The target was an archaeal nucleoside triphosphate pyrophosphatase.

Target sequence: MQVWLASASERRAQLLKEFGFQVKAEALHEHQEIRKCGFTVSQMVKSICTSKVDSAIKEWPSTFDGIAIVADTLVQDPDDAHLALGQPEDEYSAVAVLSRLSGRRHAVWSATALISKTIIEGDGEELLISPGWYAKIWLERALVEIEDLGAHALDDLVSSGSWRGKAGGYDMAGAISEYSQLVDGNEMVVLGLATGAIQTLYEITGVNPSE

Starting antibody Fv, with heavy chain (HC) and light chain (LC) each numbered sequentially: VH: DVQLQESGPSLVKPSQTLSLTCSVTGDTELVKSLSWIRKFPGNRLEYMGYVSKNDRTRYNPSLKSRISITRDTSKNQYYLDLNSVTTEDTATYYCANKYLEYWGQGTLVTVSA VL: DIVLTQSPATLSVTPGNSVSLSCRASQSLGLNIHWYQQKSHESPRLLIKYALMLMSGIPSRFRGRGRGTRFRLSINSVETEDFGMYFCQQNSNLLTTFGGGTKLEIK

Predicted starting complex, target first:
Amino acid sequence: MQVWLASASERRAQLLKEFGFQVKAEALHEHQEIRKCGFTVSQMVKSICTSKVDSAIKEWPSTFDGIAIVADTLVQDPDDAHLALGQPEDEYSAVAVLSRLSGRRHAVWSATALISKTIIEGDGEELLISPGWYAKIWLERALVEIEDLGAHALDDLVSSGSWRGKAGGYDMAGAISEYSQLVDGNEMVVLGLATGAIQTLYEITGVNPSE
Amino acid sequence: DVQLQESGPSLVKPSQTLSLTCSVTGDTELVKSLSWIRKFPGNRLEYMGYVSKNDRTRYNPSLKSRISITRDTSKNQYYLDLNSVTTEDTATYYCANKYLEYWGQGTLVTVSA
Amino acid sequence: DIVLTQSPATLSVTPGNSVSLSCRASQSLGLNIHWYQQKSHESPRLLIKYALMLMSGIPSRFRGRGRGTRFRLSINSVETEDFGMYFCQQNSNLLTTFGGGTKLEIK
């Protein structure tokens, strides 16, 4: 079964391919509006992912007869559950974000939704969408600890460029891997996918995750 | 392709310090942090701890007062010291990378008077 | 500590038959469980990562499944080289733990 990953994330595409799914990765073109009045980071990530479900339906390829995946991942500030640490715009912002996480524990939230023209069986939350469409969403949390980063570690991480396009300025599978530790939850959440969605996709497709 | 190899004494007397070396050869970039694991008679595995490339350590709380894991980057060698051993420390000792994907062959250490 | 309980402790099987090994966690792990094989006098070998991801070079007769607190390792048409110990392992918190193992032996 063909899987449309409606995401620009190379890490998500790589992970799905490693699980053995036949993935076509094409990012959404529609701008997602973020509504944040009083939202926690967990509520924000779910809201953004739900908006991406609507966008995927609008951009649905006319000949596609598979399952689409949309996802969103936000890194929560160590002290404020209403503050998401976004993608740094430049090296100075990357230093600021990584310094904020240094020596601390922080939550990472991932929402992932599956979308199909047929009923989706599974334990995800069902989304109420347009007639003829079926979608389920999973929202999951992980707790990550970053070691105290000295000036040299910060410089190495920033100069490596691994922070580019990453919420919170890092990819746990990248340059920061030797400075980070999963404290609670699942590493897949930090890498950008909710595990319930992966399990459901695995069960629906019957994929043999091999070589 | 990376190889890990444990070395050290096969017999240690009670109350002494068990000292083992893990030598890493080949693609040493695959082993940036190194873990020690042991398997007791009866096939129970116990994670002992690790040392990072930045000399940060994390130890199993059950061993915290007796264990020391260190490294020498110039030799690509990693060391396990376990103090005040008893017969209950008799086990096969393994080194492995942080993600437990690459393992050494193991070395049996017997603690006996 | 997260406790992993494997069952059965020993599983006797005739080559060619299929088996399923169980690992149960004391708390939800999502997919953060990994499976190892250890044959006599060998080191552990990683078979499956993240409950479902078959490692490169591992035969497709091995399949992982499960979620949350209940996980299984299936071996379709067991071959003679498959006999040995099987362990599940988790690293969802600061303390990595292993299950007690299942011995797969010839019937």

All structures and binding effects here were computed rather than measured, and may be mistaken.

## Round 1: HC K98R, LC L52G

HC K98, in CDR-H3, hydrogen-bonded to the backbone of target S177 and S180, while LC L52, in CDR-L2, packed against target F19 and Y202. With arginine and glycine in their places, predicted affinity fell sharply, and no reliable binding pose emerged. Arginine may have fitted the backbone site poorly, or glycine may have left the aromatic rings uncovered.

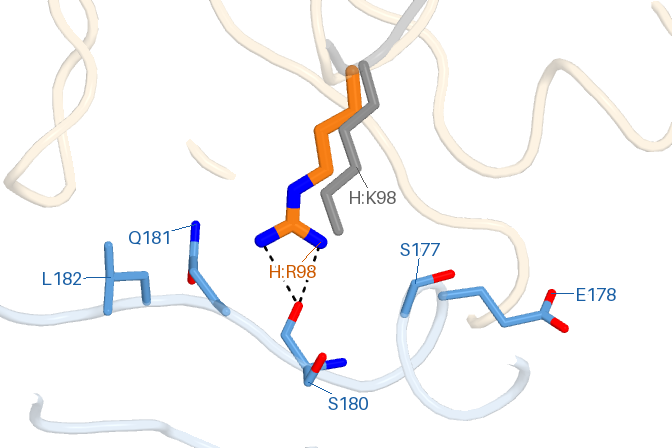
HC K98R beside target S177 and S180, with the old side chain gray, the new one orange and target residues blue. Dashes in these pictures mark polar contacts in a single prediction; the text goes by what most predictions agree on, which may be fewer bonds.

## Round 2: LC L31S, N91Q

LC L31, in CDR-L1, lay against target T195 and I198; LC N91, in CDR-L3, grazed target L182. The two substitutions brought a large fall in predicted affinity. Serine hydrogen-bonded to target T195 but lost I198, and glutamine remained peripheral. Polar contact was probably poor compensation for hydrophobic packing, though hydrogen bonds to target E178 and Y202 also disappeared.

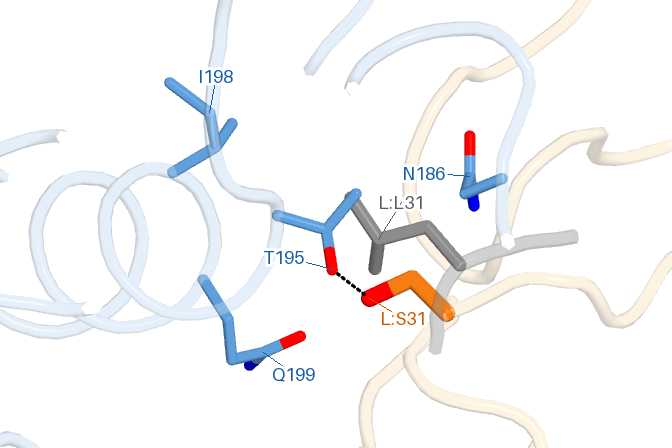
LC L31S with target N186, T195 and I198.

## Round 3: LC N32Y

LC N32, in CDR-L1, rested on target N186. Tyrosine here lowered predicted affinity greatly. The complex could not be modelled with confidence, suggesting too little room for a ring beside this target loop.

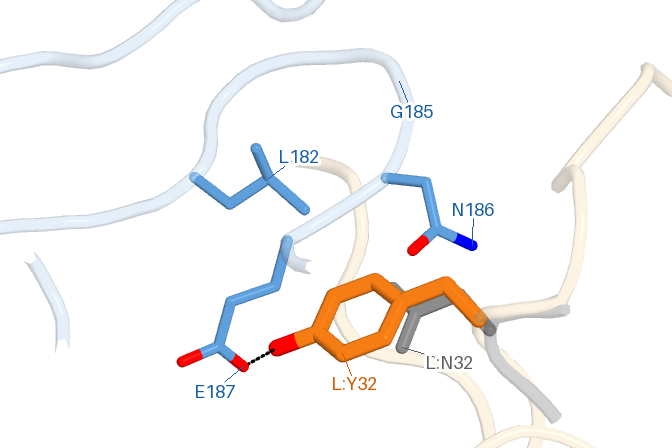
LC N32Y near target G185, N186 and E187.

## Round 4: LC L31I

This substitution changed only the branching of the side chain covering target T195 and I198. Predicted affinity fell. Isoleucine touched target F19 and T195 but no longer I198, so shape seemed to matter as well as hydrophobicity.

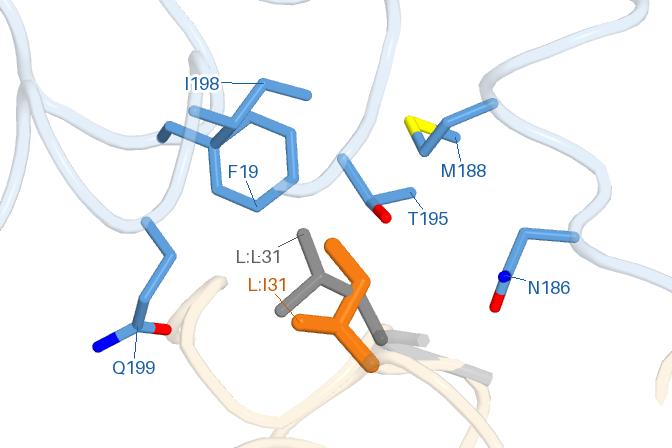
LC L31I among target F19, T195 and I198.

## Round 5: HC S33Y, R56Y, LC L31S

HC S33, in CDR-H1, hydrogen-bonded to target E178; HC R56, in CDR-H2, packed on target E147; and LC L31 covered target T195 and I198. Predicted affinity dropped steeply. The tyrosines formed hydrogen bonds to target E147 and D148, but HC position 33 gave up E178 and the LC serine again missed I198. Those losses plausibly outweighed the gains.

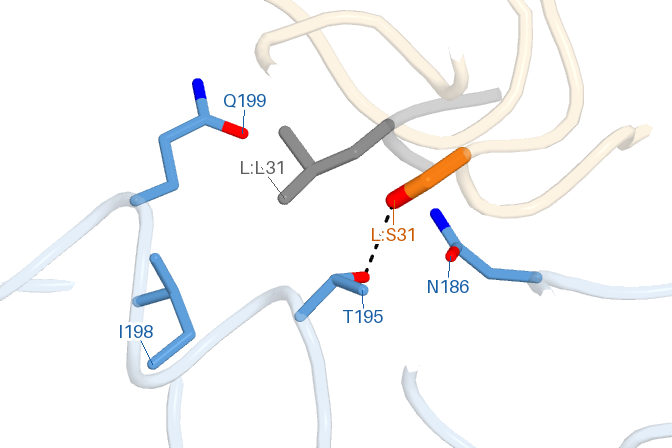
LC L31S beside target T195, I198 and Q199.

## Round 6: HC R58S, LC Y50R, S56D

HC R58 formed a salt bridge with target E145. LC Y50, in CDR-L2, packed on target F19, E187 and M188 and hydrogen-bonded to E187, while LC S56 had no stable contact. A large fall in predicted affinity followed. The new arginine paired with target E187 and still touched F19 and M188, but the E145 bridge was gone and the aspartate found no partner. Losing that bridge, the aromatic ring or both may have been responsible.

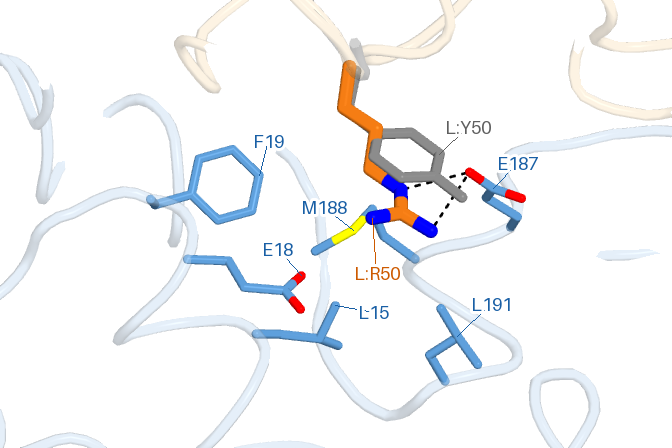
LC Y50R with target F19, E187 and M188.

## Round 7: LC L31I, Y50D

LC L31 and Y50 covered neighboring target surfaces, T195 and I198 for one and F19, E187 and M188 for the other. Predicted affinity fell far, and the pose became uncertain. Isoleucine had already been unfavorable alone; aspartate probably added repulsion from target E187 while removing aromatic packing.

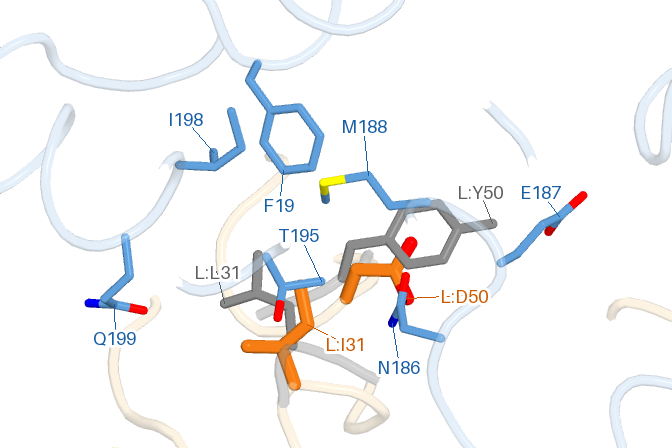
LC L31I and Y50D near target F19, E187, T195 and I198.

## Round 8: HC Y99K, LC N32G

HC Y99, in CDR-H3, only brushed target S177 and E178, and LC N32 sat against target N186. Predicted affinity rose, and both substitutions were carried forward. The new residues made only faint contacts, lysine with target A173 and S177 and glycine with N186, while HC N54 gained a hydrogen bond to the backbone of target D148. Less crowding or a positive charge near an acidic surface could have helped, but neither substitution was tested alone.

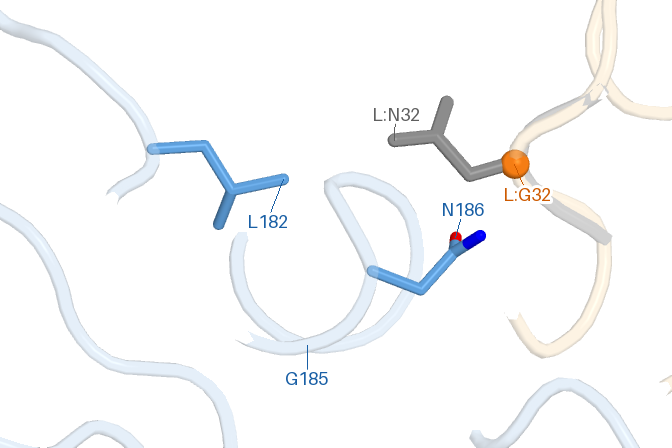
LC N32G beside target L182, G185 and N186.

## Round 9: HC S33H, K98L, LC Y50I

All three original side chains made hydrogen bonds: HC S33 to target E178, HC K98 to the backbone of target S180, and LC Y50 to target E187. Against the new best design so far, predicted affinity fell heavily, with no dependable pose. Leucine and isoleucine side chains cannot hydrogen-bond, and histidine may have been too bulky to replace serine.

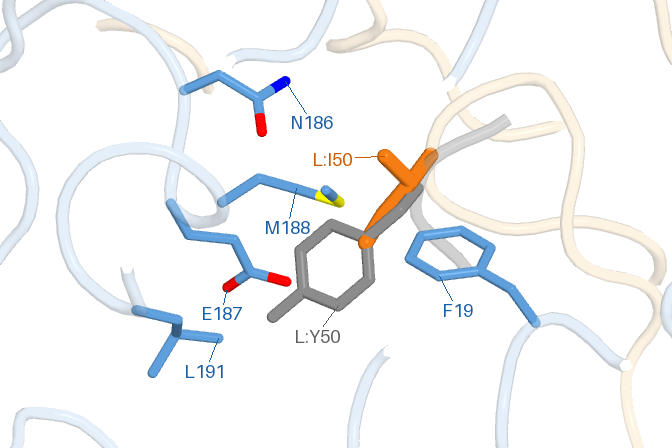
LC Y50I with target F19, E187 and M188.

## Round 10: LC M53D, N91D, S92F

LC M53, in CDR-L2, packed on target E18 and F19. LC N91 skimmed target L182, and LC S92 hydrogen-bonded to the backbone of target D184 and G185. The result was a steep fall in predicted affinity and no trustworthy pose. Aspartate beside target E18 probably caused repulsion, and phenylalanine may have obstructed the close approach of the backbones.

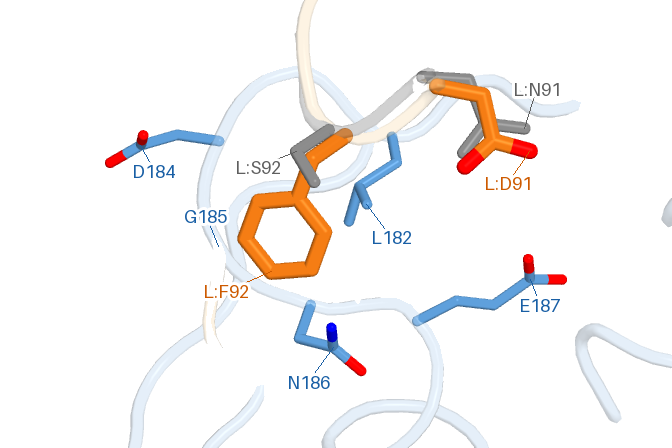
LC S92F and N91D, laid onto the earlier design's pose, near target L182, D184 and G185.

## Round 11: LC M53N

Here asparagine alone replaced the methionine lying against target E18 and F19. Predicted affinity again fell markedly. Both contacts survived, so their presence did not explain the loss. A short polar amide was probably a poorer partner for the aromatic ring than flexible, nonpolar methionine.

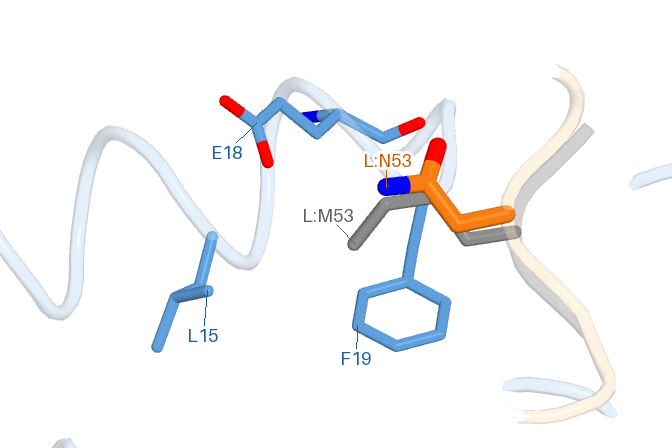
LC M53N beside target L15, E18 and F19.

## Round 12: LC G32L

LC G32 made only glancing contact with target N186. With leucine, predicted affinity went down. The larger side chain packed on N186, but LC S92 lost its hydrogen bonds to target D184 and G185. Bulk here appeared to hold the neighboring loop away from the target.

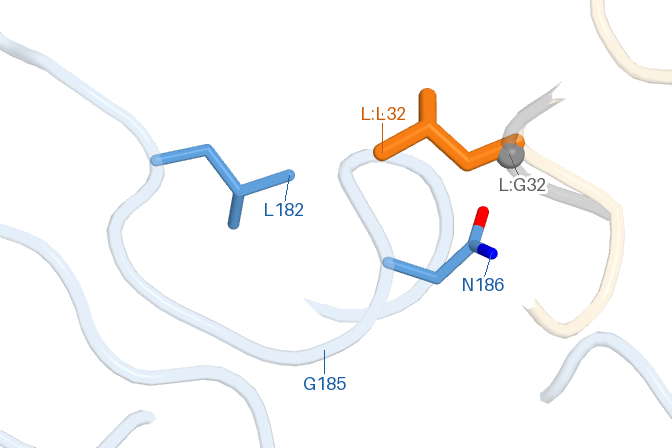
LC G32L near target L182, G185 and N186.

## Round 13: HC K53P

HC K53, in CDR-H2, packed against target E178 and Y179. Proline raised predicted affinity and joined the best design so far. It kept both contacts, and HC N54 gained a hydrogen bond to the backbone of target L149, although LC S92 lost one to target G185. Proline restricts backbone motion and may have steadied the loop in a suitable shape.

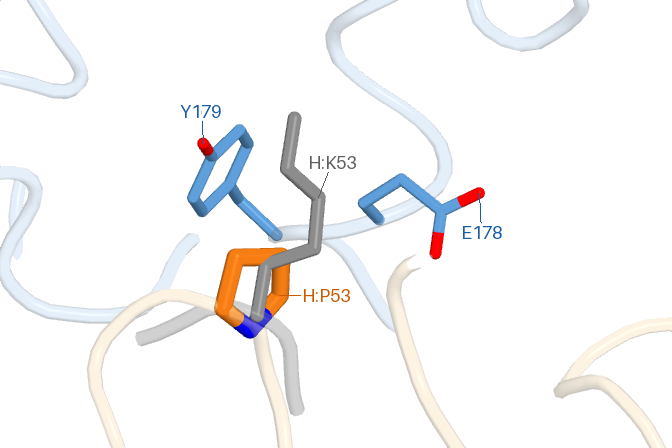
HC K53P against target E178 and Y179.

## Round 14: LC G32S

Serine added a small polar side chain where glycine just reached target N186. Predicted affinity was essentially unchanged, and glycine stayed. Serine hydrogen-bonded to N186, and nearby bonds rearranged. It evidently fitted, but the new bonds may only have repaid the cost of displacing water.

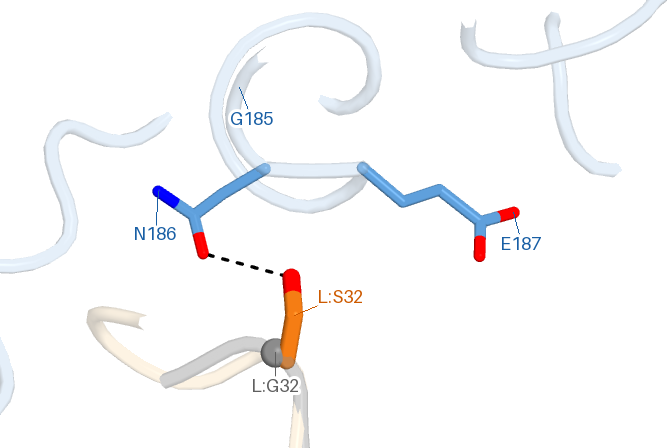
LC G32S with target G185, N186 and E187.

## Round 15: LC L29V

LC L29, in CDR-L1, hydrogen-bonded to target N186 through its own backbone. Predicted affinity held about level with valine, which was not adopted in this round. The bond persisted, as might be expected of a contact that did not use the side chain.

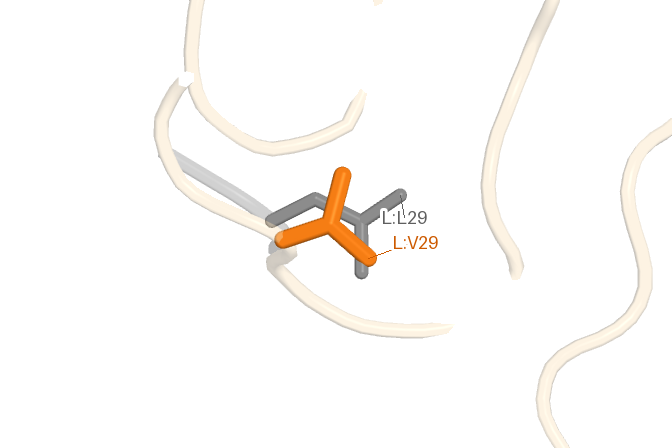
LC L29V, with no target residue close enough to be drawn.

## Round 16: HC R56F, LC L29V, N91S

HC R56 packed on target E147 and formed a salt bridge with D148. LC L29 made its backbone bond to target N186, and LC N91 lightly touched target Q181 and L182. Predicted affinity rose, and all three substitutions were kept. Phenylalanine retained the E147 packing without the bridge, valine and serine made only marginal contacts, and LC S92 gained a backbone-to-backbone bond with target G185. Since valine alone had been neutral, the ring or the smaller serine more likely contributed, but their shares could not be separated.

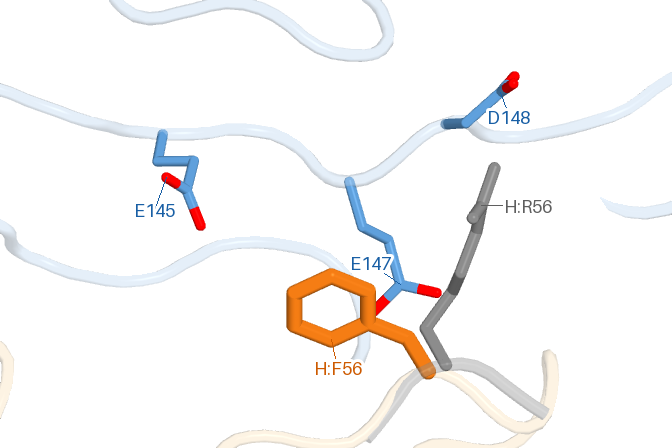
HC R56F near target E145, E147 and D148.

## Round 17: HC F56Y, LC L31F, S92G

HC F56 rested on target E147, LC L31 packed on target T195 and I198, and LC S92 hydrogen-bonded to target G185. These substitutions sent predicted affinity far down. Tyrosine kept the E147 contact, but glycine lost the G185 bonds. The new phenylalanine also reached target F19, which LC Y50 ceased to touch. Crowding at F19 and a looser CDR-L3 were both plausible causes.

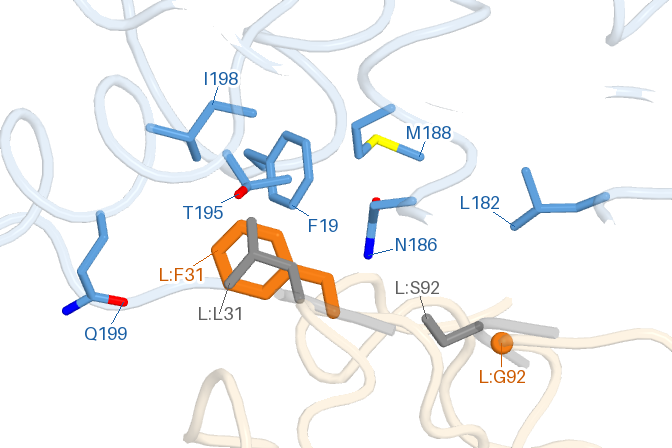
LC L31F and S92G with target F19, N186, T195 and I198.

## The resulting design

The best design overall came from round 16, with a confidently modelled interface and predicted affinity far above the start. It carried HC K53P, R56F and Y99K, and LC L29V, N32G and N91S.

Final sequence: VH: DVQLQESGPSLVKPSQTLSLTCSVTGDTELVKSLSWIRKFPGNRLEYMGYVSPNDFTRYNPSLKSRISITRDTSKNQYYLDLNSVTTEDTATYYCANKKLEYWGQGTLVTVSA VL: DIVLTQSPATLSVTPGNSVSLSCRASQSVGLGIHWYQQKSHESPRLLIKYALMLMSGIPSRFRGRGRGTRFRLSINSVETEDFGMYFCQQSSNLLTTFGGGTKLEIK

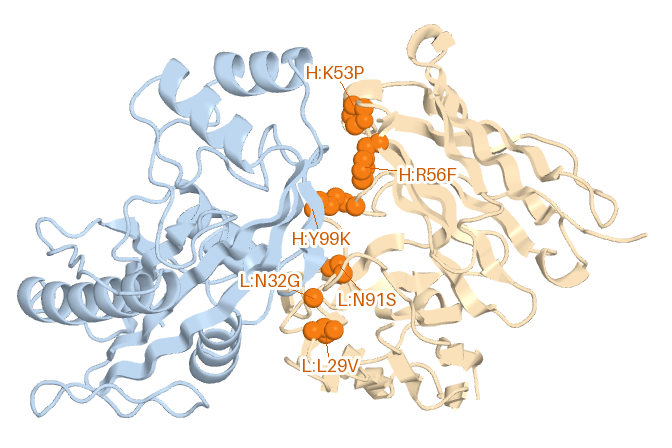
The whole final complex, with the target pale blue, the binder pale orange and side chains that differ from the start as orange spheres.

## What the target wanted

The predictions favored well-fitted nonpolar packing on the target's helices: leucine at LC 31 against T195 and I198, and methionine at LC 53 against E18 and F19. LC Y50 and L52 completed the cover over target F19, M188 and Y202, although they were only ever replaced alongside other residues.

Beside target G185 and N186, the models preferred small side chains, with glycine or serine at LC 32 and room for LC S92 to bond to the target backbone. Proline at HC 53 suited target E178 and Y179, and phenylalanine at HC 56 was accommodated on target E147.

Polar anchors in the final model joined HC S33 to target E178, HC R58 to E145, HC K98 to the backbone of S177 and S180, and HC K99 and LC Y50 to E187, though none was tested singly. The predictions argued against bulk at LC 32, reshaping LC 31 and trading hydrophobic contacts for polar ones, and less directly against acidic residues facing target E18 or E187.